# Minibinder design against a DUF3788 domain-containing protein

The target is a DUF3788 domain-containing protein from Bacteria division WOR-3, and the sequence used may cover only one domain of it.

Target sequence: MLKKNKYQRLLDGETKPSERSILVAIGTRGTKLWKQLRAFLKVNYDFKPELHFYGIKYGWCFKYTRKNKTLCVLFPETKAFTVLVVLGKKEVAQFEEKRLSFNEDTRRLFKTAYQYHDGKWLYKRVVNNSDVKDVIALIKMKRRQKGRKVS

Starting binder, 90 residues: QQEQQIQQQFEQVAEEADDDFDAADLSLALMMPLFAIGFDEDDEVDRKQLAYAMKKASDKSDADGADLEEERETRASFFESIIRKKQKQQ

Modelled complex:
């Protein structure tokens, strides 16, 4: 039972999820990690979350956008959530330099992720503190935090 | 009014110069409409079409010496062709 439905996305496009229903779906541990990540994004980046339905495979997602740029996409799931971060050529090289600072699941994800011309698309599932730390590190590689130019 | 628009665009370009133009950001932003119409990254045909569009857009932008707006328009054009092909198949 737990294994079969562990990471089901919110695939009903006719039912826009509420904040409460998202937190119930991702569970107690997921909620802590979700709030940690979203607080980090709110404090450190001028990208706003937009909730949209992205089809029957990807479901309801929060796209963090600013103008014509997208920082990351959050996919609520049962008992977890996934974060899509796309690393360009510079960030791929940076990851290789720092690969041992990432947990084993993140290193495996990087190794197996498809390499497009524009970048490597990392769908990182977050289930524990180590995972959220890795996602934050990936986001920092991808984009300078607001105010970084001065600090 | 036009000078304020140009000034804001100049300040935006200067602000982003430290982070560089990132084709990955732009491609991700353009990819989301594809997901909405049923594009499936696990489908080899869909994935190859996307990979082809990214490569061709990058090659054209490099060859043209494109600025940020031209690069965005070029990528959007190639991604839109994927949408049209996908809609024809449905």
């Amino acid at each position: 039972m737990l294994k079969k439905n562990k990471y089901q996305r919110l695939l009903d496009g006719e039912t826009k999820p509420s904040e409460r229903s998202i937190l119930v779906a991702i569970g107690t541990r997921g909620t802590k990690l979700w709030k940690q990540l979203r607080a980090f994004l709110k404090v450190n980046y001028d990208f706003k979350p937009e909730l949209h339905f992205y089809g029957i495979k990807y479901g309801w997602c929060f796209k963090y956008t600013r103008k014509n740029k997208t920082l990351c996409v959050l996919f609520p799931e049962t008992k977890a959530f996934t974060v899509l971060v796309v690393l360009g050529k510079k960030e791929v090289a940076q990851f290789e330099e720092k690969r041992l600072s990432f947990n084993e699941d993140t290193r495996r994800l990087f190794k197996t992720a498809y390499q497009y011309h524009d970048g490597k698309w990392l769908y990182k599932r977050v289930v524990n503190n180590s995972d959220v730390k890795d996602v934050i590190a990936l986001i920092k590689m991808k984009r300078r935090q607001k105010g970084r130019k001065v600090s | 009014q036009q000078e304020q628009q140009i000034q804001q665009q100049f300040e935006q370009v200067a602000e982003e110069a430290d982070d560089d133009f990132d084709a990955a950001d732009l491609s991700l932003a353009l990819m989301m409409p594809l997901f909405a119409i049923g594009f499936d990254e696990d489908d080899e045909v869909d994935r190859k079409q996307l990979a082809y569009a990214m490569k061709k857009a990058s090659d054209k932008s490099d060859a043209d010496g494109a600025d940020l707006e031209e690069e965005r328009e070029t990528r959007a054009s190639f991604f839109e062709s994927i949408i049209r092909k996908k809609q024809k198949q449905q």

The site combined a strand surface (target T70, V73, L84, V86, W121 and Y123) with tyrosine-bearing loops (Y54 and Y58; Y114 through D118) and a basic patch (K69, K142 and R143). The starting binder met it mainly through helices 2 and 3 and the loop between them. All structures and binding effects described here were computed, not measured.

Each candidate was built from the working design, the best one up to that point, and compared with it. Mutations always refer to the binder.

## F39S + R75A

Computed binding went down with F39S + R75A. Binder F39, in the connecting loop, had only grazed target Y58, while R75 in helix 4 had formed a salt bridge with target D118. The candidate could not be placed reliably, so its contacts offered no explanation, and the starting binder remained the working design.

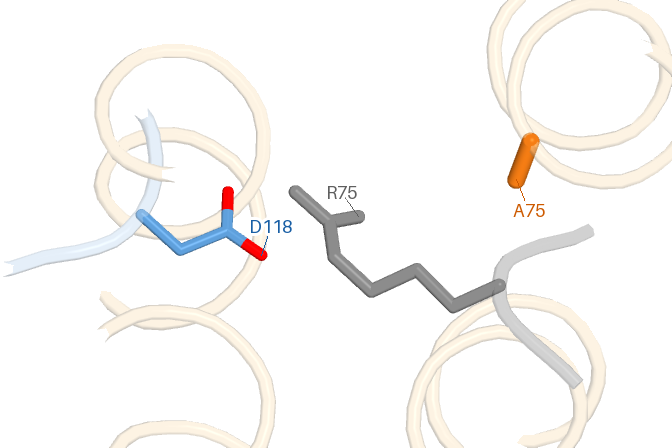
R75A near target D118, with the variant laid onto the earlier pose; the old side chain is gray, the new one orange and the target blue. Here and below, any dashes link polar atoms that lie close in one sampled model; the text follows the consensus of the predictions, so the two can differ.

## E41Q + R75Y

Predicted affinity was much higher with E41Q + R75Y. Like the glutamate before it, binder Q41 in the connecting loop hydrogen-bonded to target Y116 and Y123 and, through the backbone, to Y58. Its packing moved from Y116 to W121 while still including Y123. A neutral amide may suit this aromatic setting because it costs less to bury than a charge.

Binder Y75 made no lasting target contact, so the salt bridge from this position to target D118 was evidently dispensable. Neither mutation could be credited alone, and both entered the working design.

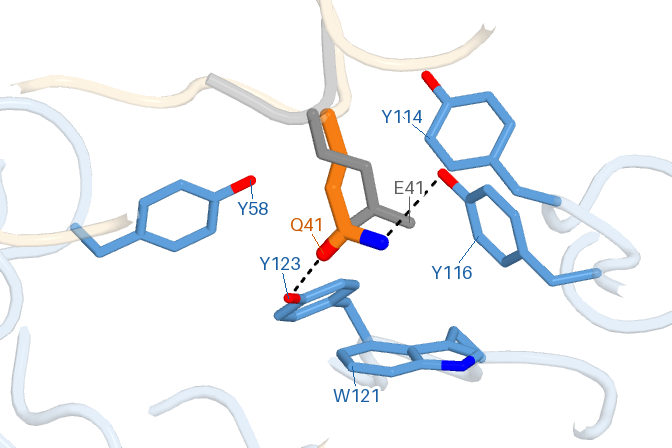
E41Q among target Y58, Y114, Y116, W121 and Y123.

## M32E + M54I

The M32E + M54I candidate came out ahead in the prediction. In helix 2, binder M32 had rested against target H52 and Y54. Glutamate kept that packing and added a hydrogen bond to H52, plausibly a better match for these polar rings.

In helix 3, binder M54 had reached target Y116, D118 and W121, whereas the shorter isoleucine met only Y116. Packing against target H117 passed from binder S58 to K55. Both mutations were carried forward, their separate effects unresolved.

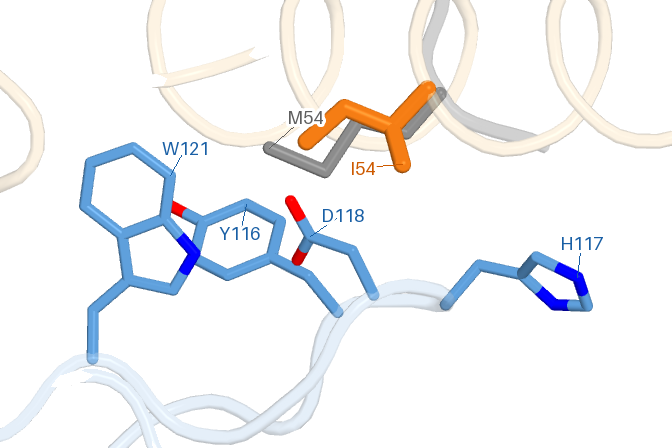
M54I beside target Y116, H117, D118 and W121.

## L28Q + L50M

Predicted binding was improved by L28Q + L50M. Binder Q28 in helix 2 lay against target T70, V86 and W121, just as leucine had, so this spot tolerated a polar side chain. In helix 3, M50 kept the leucine's contact with target Y116 and extended to W121, which binder F35 now also touched.

Fuller coverage of the tryptophan may explain the gain, though the mutations were not separated. Both joined the working design.

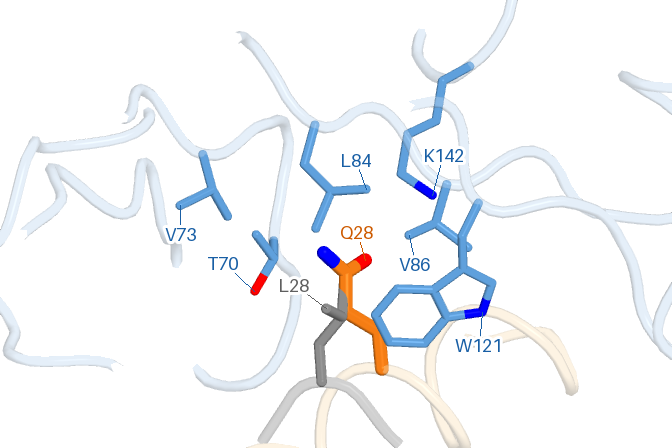
L28Q with target T70, V73, L84, V86, W121 and K142.

## F35I + K48E

Computed binding fell sharply with F35I + K48E. Binder I35 in helix 2 still reached the phenylalanine's partners, target Y54, Y58 and W121, but a branched aliphatic group may fit these rings less well than a flat aromatic one. Position 48 in helix 3 went from no stable contact to brushing target Y114. Binder M50 lost target W121, and S27 lost its hydrogen bond to target D118. The pair was dropped.

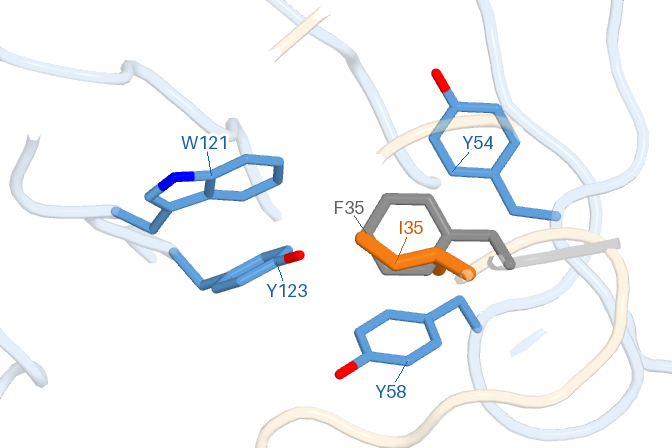
F35I facing target Y54, Y58, W121 and Y123.

## Q12F + A36R

The pair Q12F + A36R was predicted to diminish binding greatly. In helix 1, binder position 12 lost its faint contact with target N68. At position 36 in helix 2, where alanine had skimmed target G55, arginine hydrogen-bonded to target H52 and the F53 backbone.

The binder also moved, breaking the contacts of its D20 and F21 side chains with target K69. The long arginine may have been accommodated at the expense of the wider fit. Neither mutation was kept.

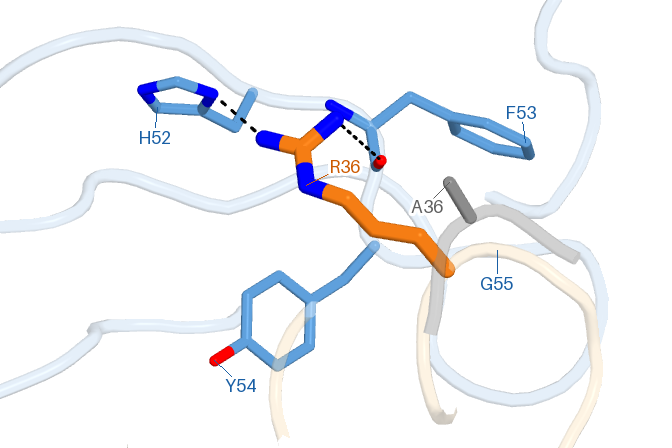
A36R next to target H52, F53, Y54 and G55.

## Q9K + A51N

Q9K + A51N came out far behind in the prediction. Binder Q9 in helix 1 had made no consistent contact. Lysine there hydrogen-bonded to target N68 but brought a positive charge near target K63, a likely repulsion.

In helix 3, binder N51 retained alanine's packing against target Y114 and Y116 and added a hydrogen bond to the H117 backbone. The new bonds may not have repaid the cost of stripping water from polar groups. The working design stayed as it was.

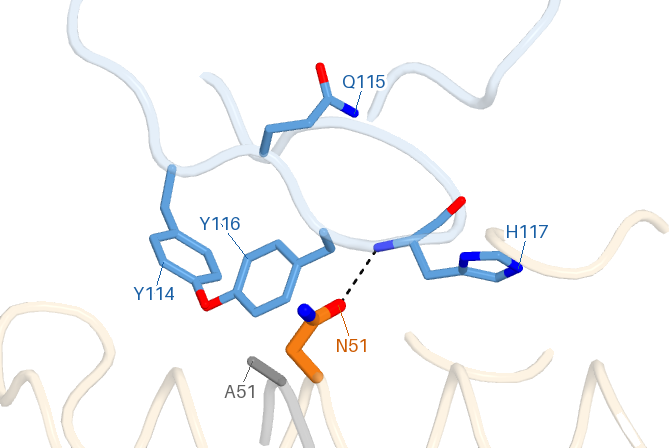
A51N against target Y114, Q115, Y116 and H117.

## F35I + A51N

Predicted affinity was much lower for F35I + A51N. Binder I35 held target Y58 and W121 but lost Y54, while N51 again bonded to the target H117 backbone. Binder M50 came away from both target Y116 and W121, suggesting looser packing around the aromatic residues despite a new salt bridge from binder D40 to target K57. The candidate was set aside.

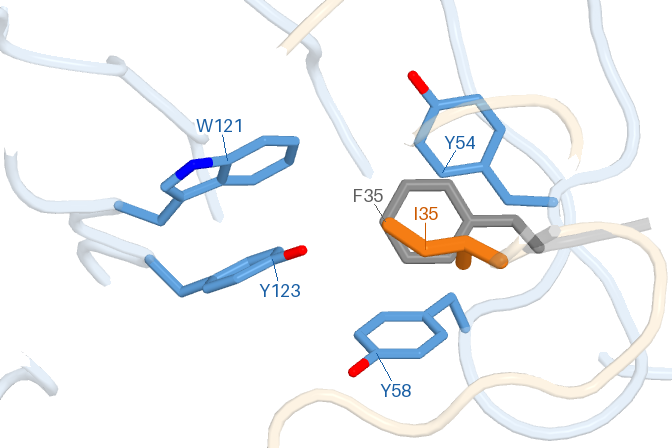
F35I with target Y54, Y58, W121 and Y123.

## V13N + F21Q

With V13N + F21Q, predicted binding was strongly reduced. Binder position 13 in helix 1 gave up a marginal contact with target N68. In the loop before helix 2, binder F21 had lain against target N68 and K69, but glutamine met K142 instead.

The binder changed position and lost the salt bridge from its D20 to target K69. The phenyl ring may have helped seat this loop. Both mutations were discarded.

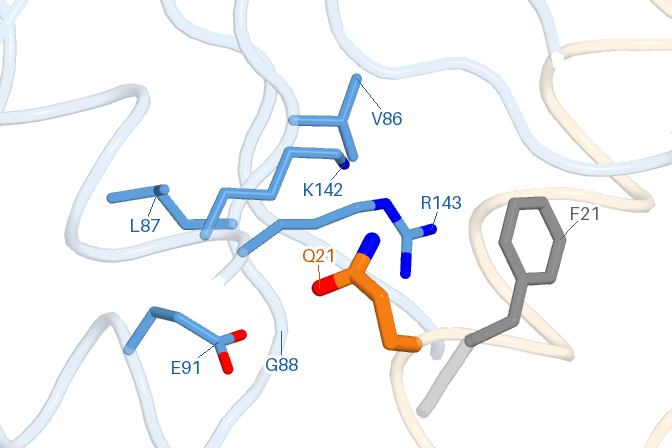
F21Q near target V86, L87, G88, E91, K142 and R143, with the old binder laid onto the new pose.

## A24T + A51N

Computed binding went down with A24T + A51N. Binder A24 in helix 2 had touched target D118, and the larger threonine reached V86 as well. Binder N51 once more added its bond to the target H117 backbone. However, neighboring binder D25 lost its salt bridge to target K142, perhaps because the extra bulk at position 24 disturbed it. The pair was not retained.

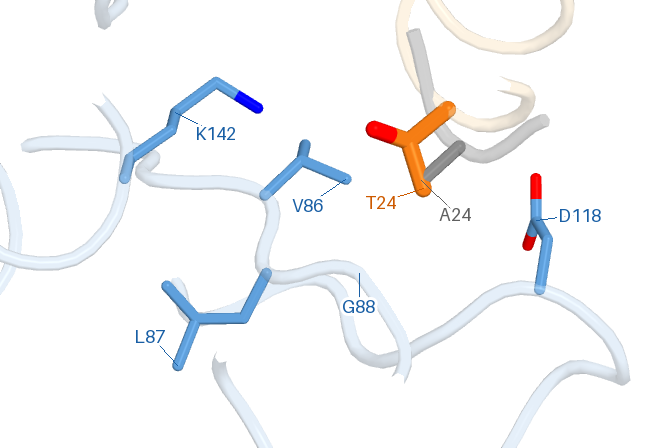
A24T among target V86, L87, G88, D118 and K142.

## A24T + F35I

A24T + F35I was predicted to diminish binding substantially. Binder T24 traded alanine's contact with target D118 for packing against V86 and a hydrogen bond to K142. Binder I35 kept only target Y54, losing Y58 and W121.

The salt bridges from binder D25 to target K142 and from binder E32 to target K63, both present in the working design, disappeared. Helix 2 thus seemed less well anchored at both ends, and the candidate was dropped.

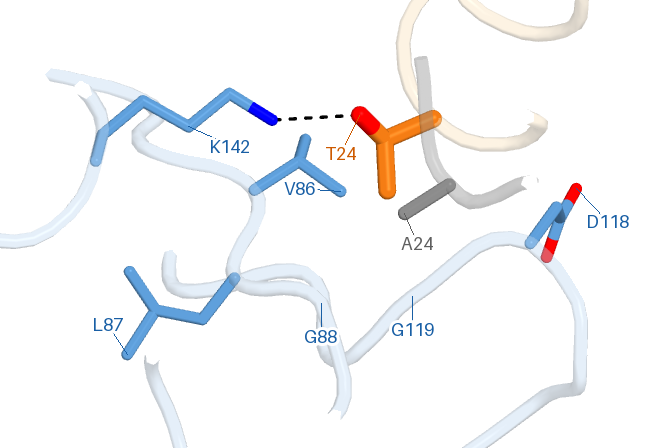
A24T with target V86, L87, G88, D118, G119 and K142.

## F21L + I54Q

The prediction put F21L + I54Q far behind. Binder L21 kept target N68 but lost K69. In the working design, binder I54 had come to lie along target Y116, H117 and D118, whereas glutamine touched only Y116.

The binder settled differently, without the salt bridges from its D20 to target K69 and its D25 to target K142. As with F21Q, removing the ring coincided with movement, though I54Q could also have contributed. Neither mutation was adopted.

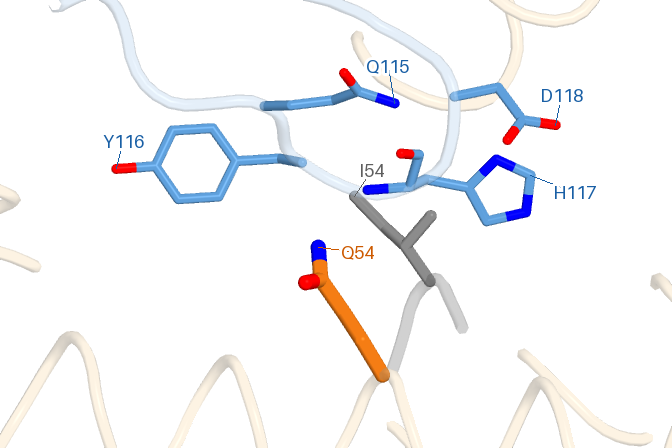
I54Q beside target Q115, Y116, H117 and D118.

## E32S + F35M

Predicted affinity dropped steeply with E32S + F35M. In the working design, binder E32 had hydrogen-bonded to target Y54 and paired with K63. The short, uncharged serine made only glancing contact with target H52 and Y54.

Binder M35 kept target Y54 but lost Y58 and W121, so flexible methionine did not reproduce the ring's coverage. Either loss could have mattered, and the working design was unchanged.

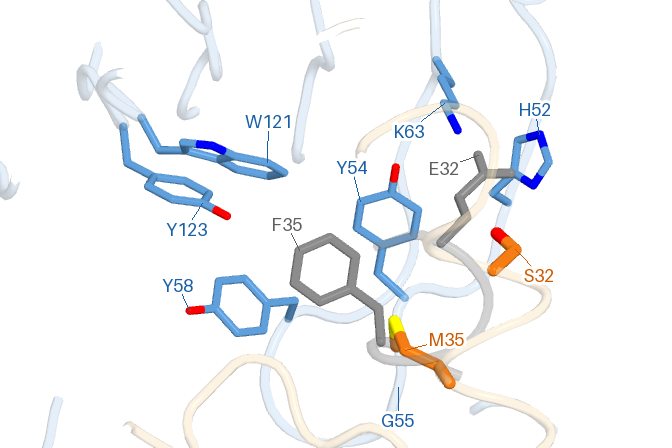
F35M and E32S with target H52, Y54, G55, Y58, K63, W121 and Y123.

## D25Q + D40F

Computed binding went down markedly for D25Q + D40F. Binder D25 had formed salt bridges with target K142 and R143, while neutral glutamine merely brushed K69 and K142. In the connecting loop, binder position 40 switched from target K57 to Y116, and adjacent Q41 lost its hydrogen bonds to target Y58 and Y116. Damage to either polar network could explain the result. The pair was rejected.

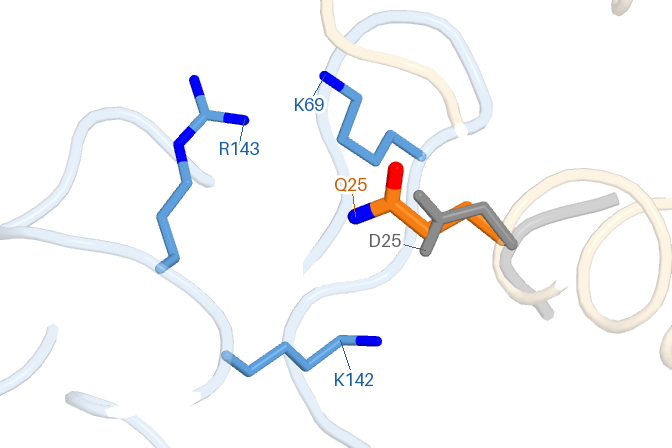
D25Q near target K69, K142 and R143.

## V13I + A24T

Predicted binding was greatly reduced by V13I + A24T. Binder I13 made firmer contact with target N68 than valine had. Binder T24 touched target V86 and D118 and hydrogen-bonded to K142. As in the earlier A24T candidates, binder D25 lost its salt bridge to target K142, although the contacts did not explain why this drop exceeded that of A24T + A51N. Neither mutation was carried forward.

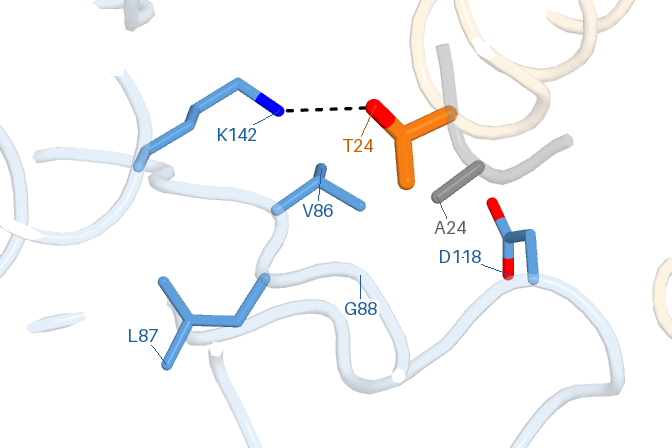
A24T beside target V86, L87, G88, D118 and K142.

## F35I + K55R

F35I + K55R finished far behind in the prediction. Binder I35 touched target Y54, Y58 and W121, and R55 in helix 3 leaned on target H117 as lysine had. Elsewhere, binder M50 lost target Y116 and D25 lost its bridge to target K142. Repeated large drops with different partners implicated F35I, although it was never tested alone. The working design was kept.

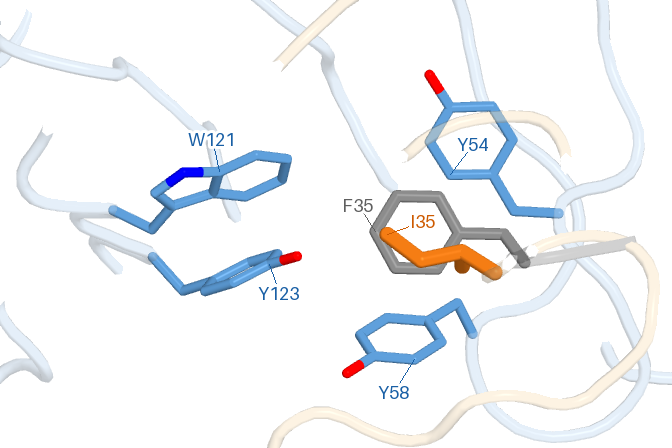
F35I among target Y54, Y58, W121 and Y123.

## F39L + K55Y

Predicted affinity was far lower with F39L + K55Y. Binder F39 had lightly touched target K57 and Y58, and binder K55 had rested on target H117. No dependable placement emerged, so new contacts could not be assessed. F39S + R75A had been similarly unplaceable, hinting that F39 supported the binder's own shape. The candidate was dropped.

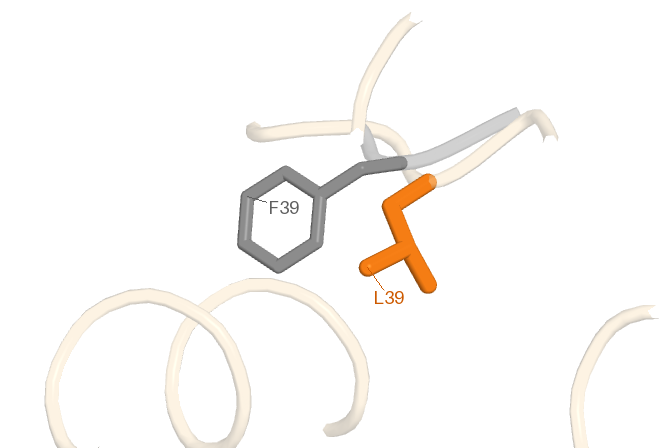
F39L, with no target residue close enough to be drawn.

## The final design

The best design overall carried L28Q + M32E + E41Q + L50M + M54I + R75Y. Its computed binding was far above that of the starting binder, and its interface was predicted with confidence.

Final sequence: QQEQQIQQQFEQVAEEADDDFDAADLSQALMEPLFAIGFDQDDEVDRKQMAYAIKKASDKSDADGADLEEERETYASFFESIIRKKQKQQ

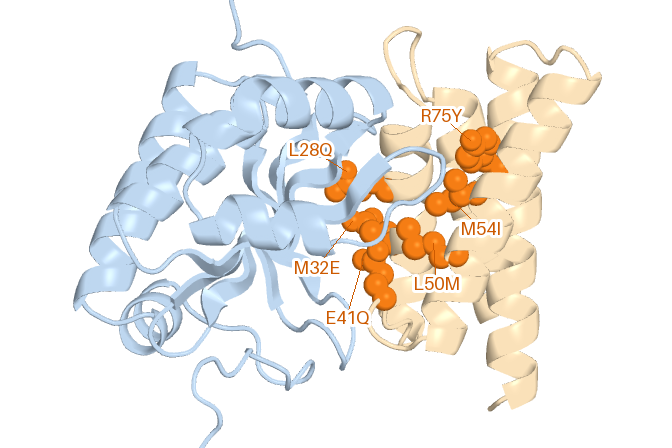
The whole final complex, with the target pale blue, the binder pale orange and the side chains that differ from the start as orange spheres.

## What the predictions favored

Because mutations came in pairs, these position-level preferences were inferences. The predictions favored covering the target's aromatic residues with nonpolar side chains: binder F35 against target Y54, Y58 and W121, M31 and M50 against W121, and M50, A51 and I54 along the Y116 loop. Neutral glutamine suited binder position 41, where it bonded to target Y116 and Y123, and was accommodated at position 28.

Around that core, they favored acidic binder residues facing target bases: D25 at K142 and R143, E32 at K63, and D18 and D20 at K69. Small alanine was preferred at binder positions 24, 36 and 51, and phenylalanine in the loops at 21 and 39.

They disfavored replacing the binder's ring at position 35, removing the charge at 25 or 32, and placing a lysine near target K63. Extra hydrogen bonds from binder T24, R36 or N51 never came with better predicted binding, which suggested that preserving the existing packing and salt bridges mattered more than adding a polar contact.